User: This antibody Fv covers a patch of helices, strands and loops on archaeal small ribosomal subunit protein uS8. What is that surface like?

Target sequence: MRHDLLNDALVTLRHADQHGQGEVALAPASHLIGEVLRILREHHYVEEFTFVPTGRGGKYDVKLSRRINSCGVIKPRIAVPHRELERYESRFLPAQDFGLLVLSTNRGVITHQQARELKLGGRLIAYVY

Starting Fv: VH: QVQLVQSGAEVKKPGASVKVSCKASGYTFTYYYMHWVRQAPGQGLEWMGRILPLIGLTKYAPRLQDRVTMTRDTSTSTVYMELSSLRSEDTAVYYCARNLTTASNYWGQGTTVTVSS VL: DVVMTQSPLSLPVTLGQPASISCKSSQSLLNGVGLNSLNWFQQRPGQSPRRLIYWASKRASGVPDRFSGSGSGTDFTLKISRVEAEDVGVYYCMQDAQYPLTFGQGTRLEIK

Backbone model:
């Protein structure tokens, strides 16, 4: 039994994309999964996602395009001041300016690039490249 | 059935401000950027800026940055665009558009703003 | 700002004839995931714009297969294989590689 819905969703998403599937369903939905999917779509790691009500928390139907080399959750959710984001970029991402870290901040779920621009710290929750 | 319904036409005098609304329905409001694009009569499209409704994060076109403000009300799923210090060159149709950069893109019906003395 | 330059600006076409519209950007639109951040929009008379193409070559949902996009880097093309009466309107390219988002000047497609 897994209790980390984001981890389950990202594992499913990564496997489907890497196996060349055009679509995948992620269930159950959660607000956090939706915010991570928003970031993935906006940065073109997925083509689109749609929330579908199902009576059991809903699901996301995700359209894929084979753009994910890797993604996953970051555990534990490390608290990082904005000035230290570069250290964690090099730890979790394979190259400078390649891929993203996803942070949960007091302003919402954003990328490390947005956090740097806004000078916000937060907790690291996921990576994608 | 995604719908973006904008507020009605406005006639303004130079120097005034206008605030146009865009009410969204049929999707999760906070998952998509809302963009504003305007089109002067007989002219092309000009991007004005966008807002992420989740946190109210904005980015504006540099040419308009000093005069444009975008806000949202998540309880009513509504985005607002306010343009101040109006000039005759601001006469245009103003569109809201859900997400210009990805597969699924929807536009409001447009709001005509006329600036005349 | 990335400047988007379309040609031609006016494109009269006979029904059933192919049409081709060029869009050139002042900077490469190839992004970090290997996609070109180039979009094509159509605006029919009296209507809001709608997207035809994203990622330079991917057709949006509901767009007929007579529309195709191609190109990479700085040079892009929209083609209509056989122009129909409903294709009358203005076509815009737009880049989303960096802010501000910028449109081409538009190409007015007319019959005859």

Expert: It mixes charged and aromatic side chains. The heavy chain covers the target helix bearing Glu35, Arg38, Arg41 and Glu42, and reaches target Phe49, Tyr60, Arg107 and Gln114. The light chain lies over the target's loop residues His44, Tyr45 and Arg67 and its strand residue Glu47. Numbering is sequential along each chain, rather than by an antibody scheme. All the structures and effects discussed here are a model's predictions, plausible but untested by experiment.

User: What does light-chain S37L do in CDR-L1?

Expert: Predicted binding is improved, and the edit is kept. Serine only grazes target His44, whereas leucine packs against it. The larger, nonpolar side chain probably fills spare room beside the ring.

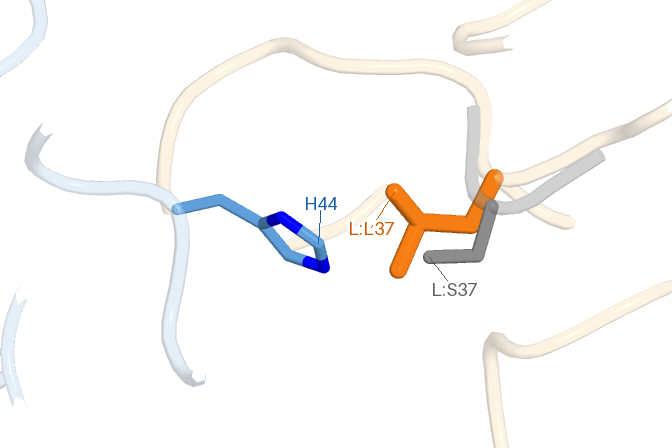
Light-chain S37L beside target His44, with the old side chain gray, the new one orange and target residues blue. These views use one predicted model apiece and draw its polar contacts as dashes; some don't hold up in repeat predictions, and the text doesn't count them.

User: And heavy-chain T28I, in CDR-H1?

Expert: Predicted affinity increases, so this mutant becomes the best design so far. Threonine has no steady partner, but isoleucine rests against Phe51 on a target strand. A hydrophobic side chain plausibly covers that aromatic surface better.

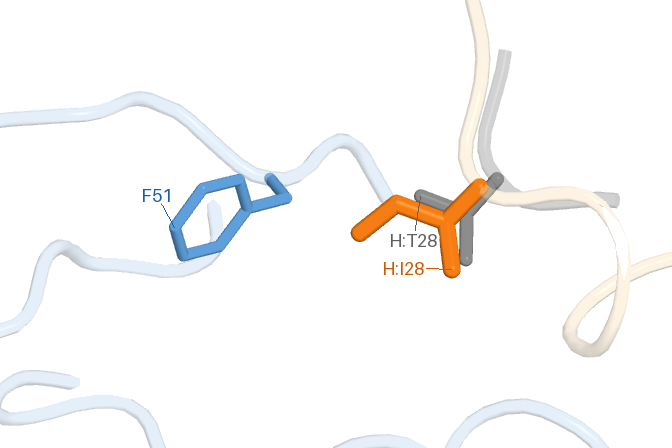
Heavy-chain T28I with target Phe51.

User: What about heavy-chain Y32A, in the same loop?

Expert: It is strongly disfavored by the calculation and is dropped. Tyrosine packs against target Arg41 and hydrogen-bonds both to it and to the backbone of target Phe49. Alanine hardly reaches target Arg38 and Arg41. Elsewhere, heavy-chain Thr102 gains contact with target Glu42, while heavy-chain Leu57 loses target Gln114. Removing both ring and hydroxyl is the likely cost.

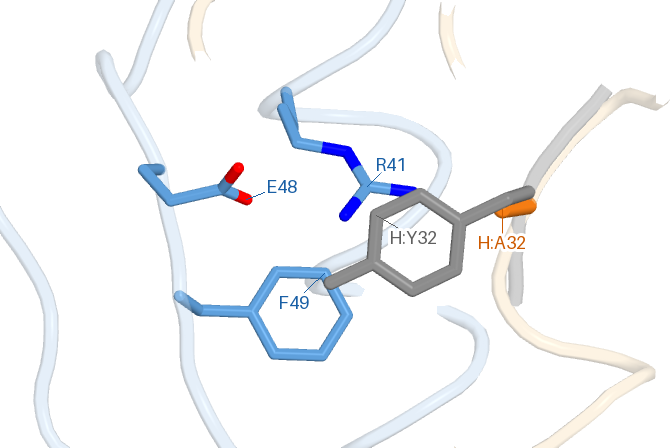
Heavy-chain Y32A with target Arg41, Glu48 and Phe49.

User: How does heavy-chain Y32S fare?

Expert: Predicted affinity is lower than for the best design so far, so tyrosine stays. Serine still hydrogen-bonds to target Arg41, but gives up the packing there and the bond to the target's Phe49 backbone. Heavy-chain Arg98 also ends up near target Arg41, positive beside positive. A hydroxyl apparently needs the ring's reach and bulk to do the whole job.

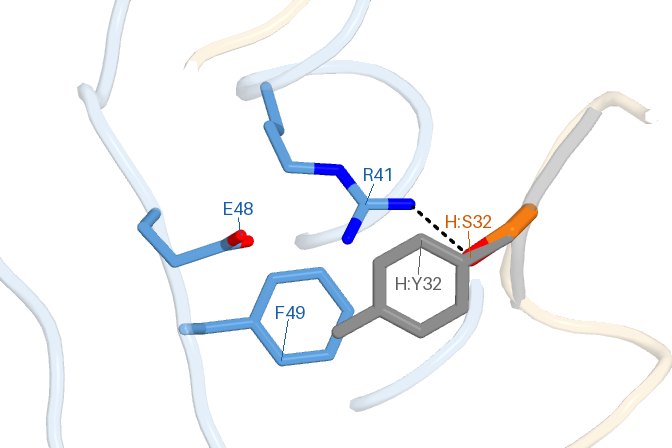
Heavy-chain Y32S with target Arg41, Glu48 and Phe49.

User: What happens next door with heavy-chain Y33D?

Expert: The edit is predicted to be beneficial and is carried forward. Tyrosine lies against target Glu42 and hydrogen-bonds to target Gln114. Aspartate does neither and puts a negative charge near that glutamate, while heavy-chain Leu52 loses its packing against target Arg38. These contacts do not explain the gain.

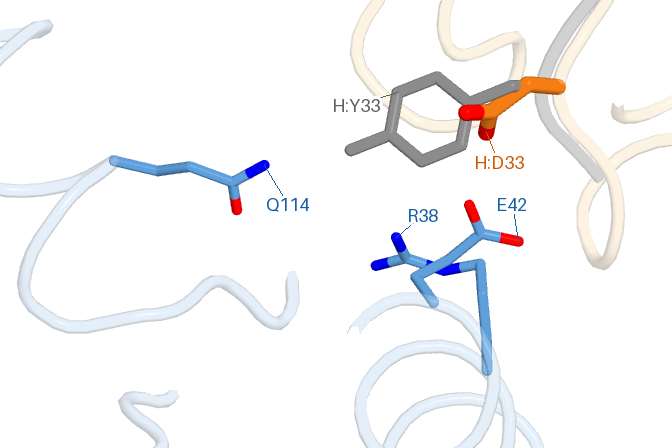
Heavy-chain Y33D among target Arg38, Glu42 and Gln114.

User: Back in CDR-L1, what comes of light-chain V33K?

Expert: Predicted affinity is higher, making this mutant the best design so far. Valine touches target Tyr45, and its backbone hydrogen-bonds to target Arg67. Lysine keeps both interactions, adds packing against target His44 and Arg67, and hydrogen-bonds to the backbone of target His43. Its long stem and terminal amine seem suited to lying along this surface and reaching a carbonyl. Heavy-chain Thr30 also gains a hydrogen bond to target Glu35.

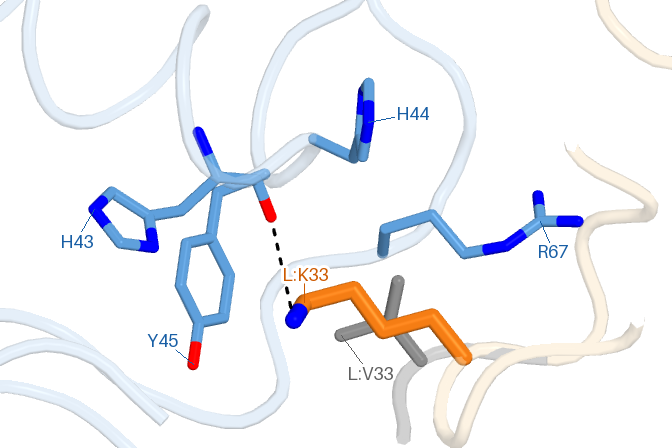
Light-chain V33K with target His43, His44, Tyr45 and Arg67.

User: And heavy-chain T101S, in CDR-H3?

Expert: Predicted binding is essentially unchanged, and threonine remains. Either residue only brushes target His44, so the methyl group seems to matter little. Neighboring heavy-chain Thr102 trades packing against target Arg41 for a hydrogen bond to target Glu48.

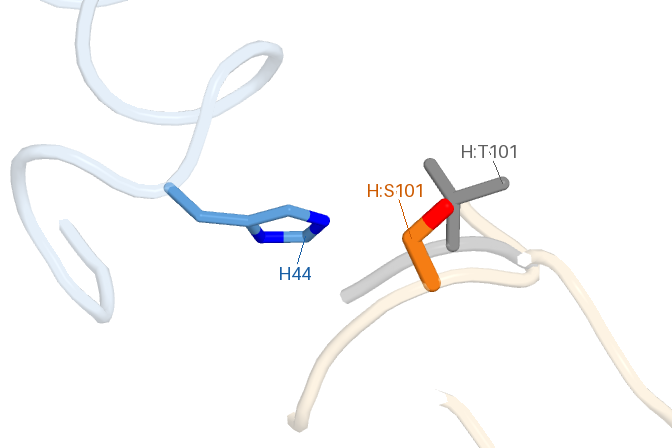
Heavy-chain T101S near target His44.

User: What does heavy-chain Y31K do in CDR-H1?

Expert: Predicted affinity decreases sharply, and the edit is discarded. Tyrosine nestles against target Gly34, Glu35, Phe49 and Tyr60, hydrogen-bonding to the last. Lysine keeps the backbone hydrogen bond to target Arg41 but swaps the rest for a salt bridge to target Glu35 and packing against target Arg38.

Its neighbors are affected too: heavy-chain Ile28, Thr30 and Tyr32 lose their contacts with target Phe51, Glu35 and Phe49, respectively. The ring may seat the whole loop, a role that the salt bridge and some new packing elsewhere do not appear to replace.

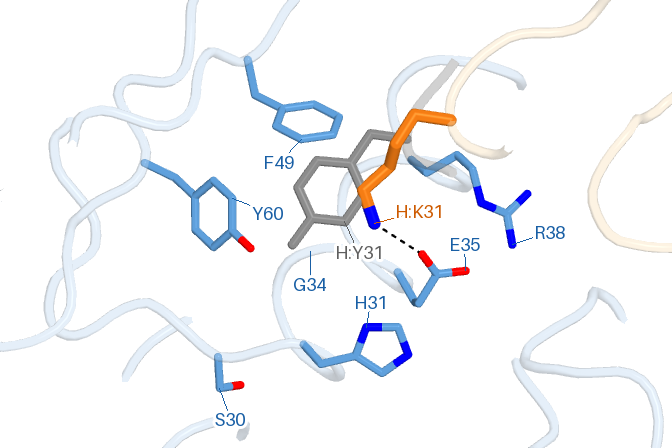
Heavy-chain Y31K with target residues including Gly34, Glu35, Arg38, Phe49 and Tyr60.

User: How about heavy-chain L54M, in CDR-H2?

Expert: It is predicted to be neutral, so leucine is retained. Both side chains lie against target Glu35 and Gly108, as might be expected of nonpolar residues of similar size.

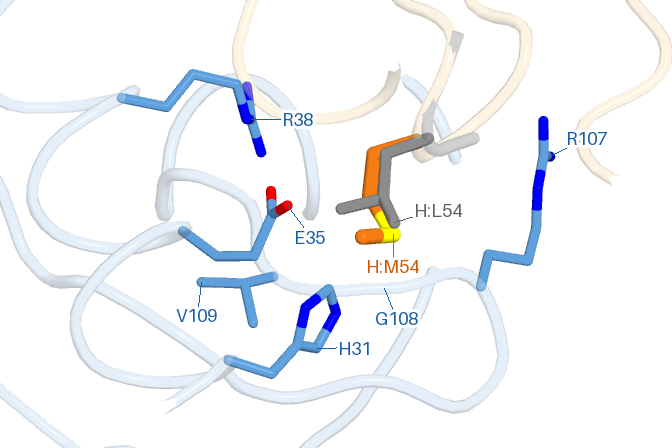
Heavy-chain L54M with target residues including Glu35 and Gly108.

User: What is the effect of heavy-chain N99Q, in CDR-H3?

Expert: Predicted affinity stays about level, and the edit is not adopted. Asparagine scarcely meets target Arg41, while the longer glutamine hydrogen-bonds to it. The new bond may only repay the cost of ordering a flexible side chain and shedding its water.

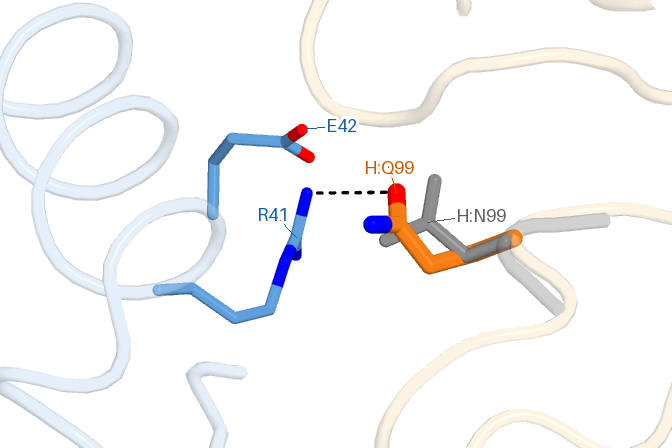
Heavy-chain N99Q beside target Arg41 and Glu42.

User: And heavy-chain I28S?

Expert: Predicted binding is reduced, so isoleucine stays. Its contact with target Phe51 disappears, and serine finds no lasting partner. Together with the original threonine, this suggests that small polar residues leave the phenyl ring unused.

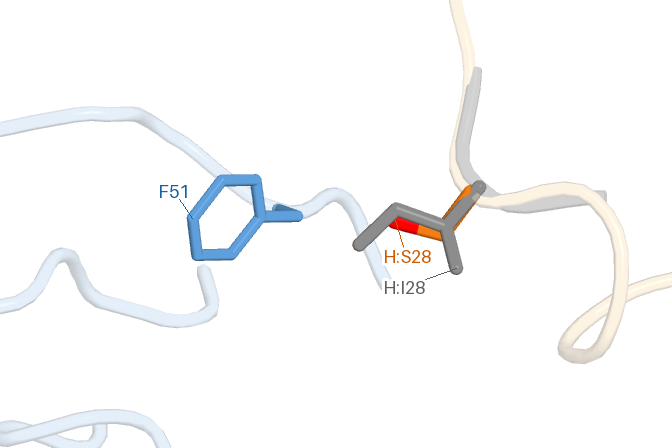
Heavy-chain I28S with target Phe51.

User: What about light-chain L37F?

Expert: This mutant is disfavored by the calculation and set aside. Phenylalanine packs against target His44 as leucine does. However, light-chain Lys33 loses its contacts with target His43 and His44, and light-chain Trp55 comes away from target Ser65. With serine apparently too small and phenylalanine perhaps crowding its neighbors, the site seems to suit a medium size.

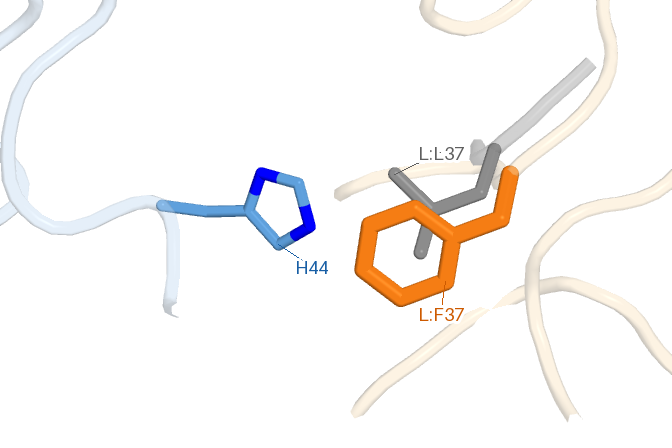
Light-chain L37F beside target His44.

User: How does light-chain K33E come out?

Expert: It is predicted to be deleterious, and lysine is kept. Glutamate preserves the backbone hydrogen bond to target Arg67, but loses the bond to target His43 and the packing along target His44, Tyr45 and Arg67. Light-chain Trp55 also shifts from target Ser65 to His44. A carboxylate cannot donate a hydrogen bond to a backbone carbonyl, which, with its shorter reach, probably accounts for the result.

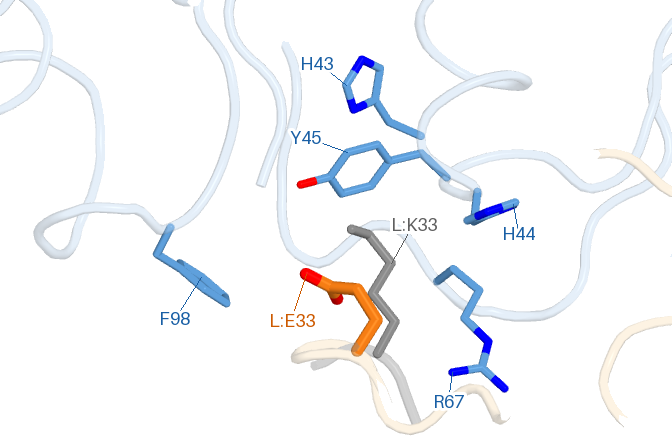
Light-chain K33E with target residues including His43, His44, Tyr45 and Arg67.

User: What does heavy-chain L52V do in CDR-H2?

Expert: The calculation shows no clear preference, so leucine remains. In the best design so far, it only skims target Arg38, Glu42 and Gln114, and valine skims just the arginine. There is probably little contact to lose.

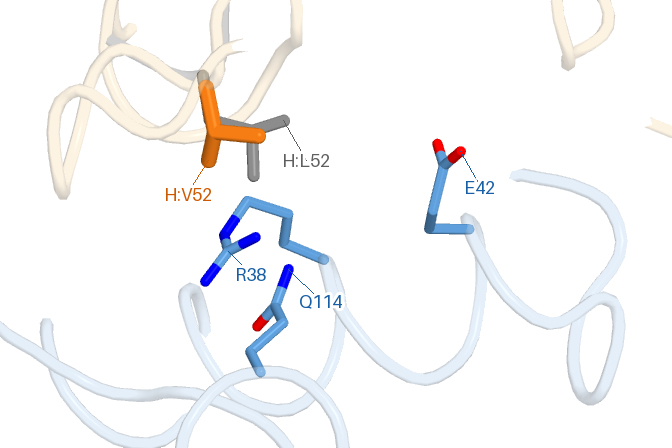
Heavy-chain L52V among target Arg38, Glu42 and Gln114.

User: And light-chain G34D, in CDR-L1?

Expert: Predicted binding is about the same, and glycine stays. Glycine makes only glancing contact with target Arg67, whereas aspartate hydrogen-bonds to it through its own backbone. No salt bridge appears, which may be why the added charge brings no benefit.

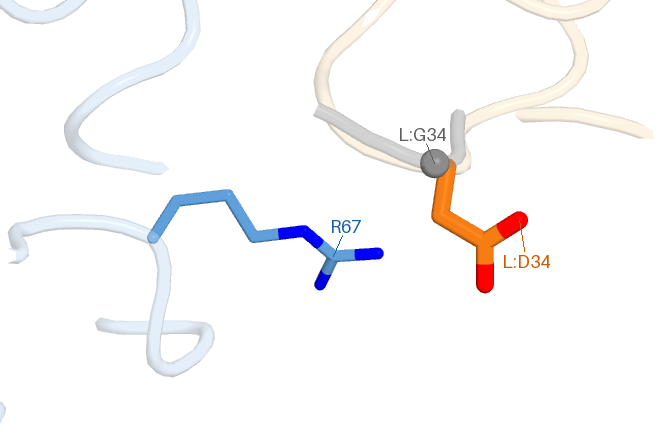
Light-chain G34D near target Arg67.

User: What happens with heavy-chain Y32I?

Expert: Predicted affinity is much lower, and the edit is dropped. Tyrosine's packing against target Arg41 and its bond to the target's Phe49 backbone give way to faint contact with target Arg38 and Arg41. Hydrophobic bulk alone seems no substitute for a long, flat ring tipped with a hydroxyl.

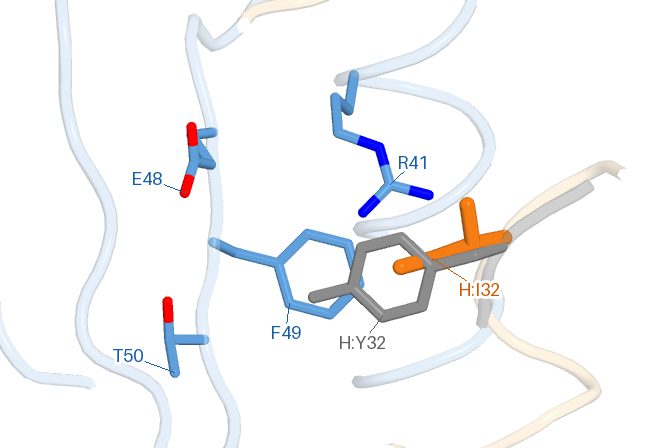
Heavy-chain Y32I with target Arg41, Glu48, Phe49 and Thr50.

User: How about heavy-chain I55W, in CDR-H2?

Expert: It is predicted to be strongly deleterious, so isoleucine is retained. Isoleucine fits against target Arg107, Gly108 and Ile110. Tryptophan loses target Ile110 and adds packing and a hydrogen bond with target Glu35, which heavy-chain Thr30 and Tyr31 then no longer engage. Heavy-chain Leu57 also loses target Gln114. The large indole probably disturbs the surrounding fit, even though heavy-chain Tyr31 now reaches target Phe51 and heavy-chain Lys59 forms a salt bridge with target Glu117.

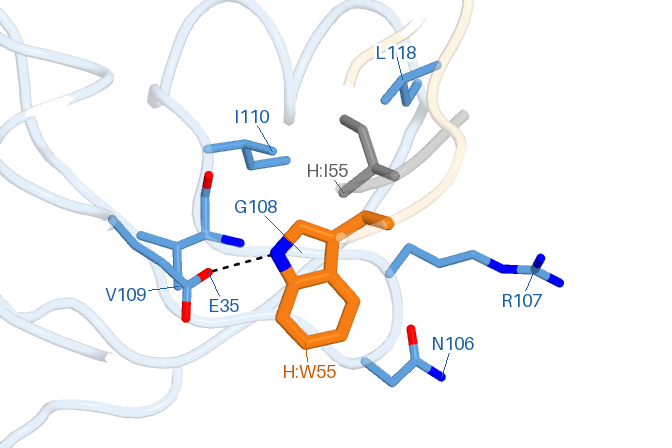
Heavy-chain I55W with target residues including Glu35, Arg107, Gly108 and Ile110.

User: Which design is best overall?

Expert: It is the one combining light-chain S37L and V33K with heavy-chain T28I and Y33D. Its predicted binding is greatly improved over the start, and its interface is modelled with confidence.

Final Fv: VH: QVQLVQSGAEVKKPGASVKVSCKASGYIFTYYDMHWVRQAPGQGLEWMGRILPLIGLTKYAPRLQDRVTMTRDTSTSTVYMELSSLRSEDTAVYYCARNLTTASNYWGQGTTVTVSS VL: DVVMTQSPLSLPVTLGQPASISCKSSQSLLNGKGLNLLNWFQQRPGQSPRRLIYWASKRASGVPDRFSGSGSGTDFTLKISRVEAEDVGVYYCMQDAQYPLTFGQGTRLEIK

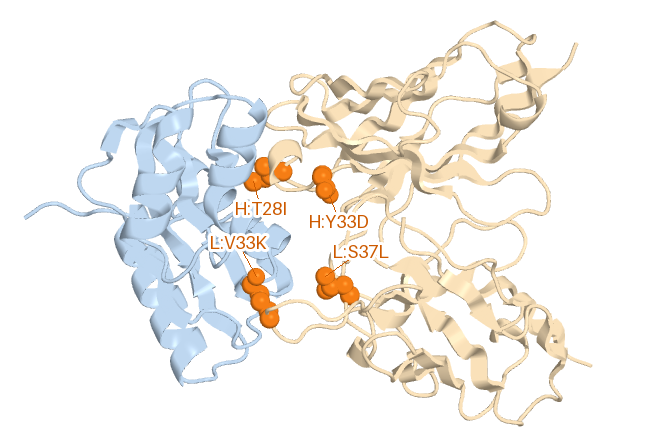
The whole final complex, with the target pale blue, the binder pale orange and side chains that differ from the start as orange spheres.

User: What does this target want from a binder?

Expert: The predictions favor tyrosines at heavy-chain 31 and 32, with rings packed around target Gly34, Arg41 and Phe49, and hydrogen bonds to target Tyr60 and the Phe49 backbone. They prefer medium aliphatic side chains at heavy-chain 28 against target Phe51, heavy-chain 55 against target Ile110, and light-chain 37 against target His44. Lysine is favored at light-chain 33, where it reaches the target's His43 backbone, and aspartate over tyrosine at heavy-chain 33, for unclear reasons. Light-chain Tyr54, Trp55 and Lys58 surround target Glu47 in the model, though no mutant tests them.

The edits tried at heavy-chain 52, 54, 99 and 101 and light-chain 34 make little predicted difference, even when they add a hydrogen bond. The predictions argue against replacing heavy-chain Tyr31 or Tyr32, placing small polar residues at heavy-chain 28 or light-chain 37, reversing the charge at light-chain 33, and putting large aromatics at light-chain 37 or heavy-chain 55.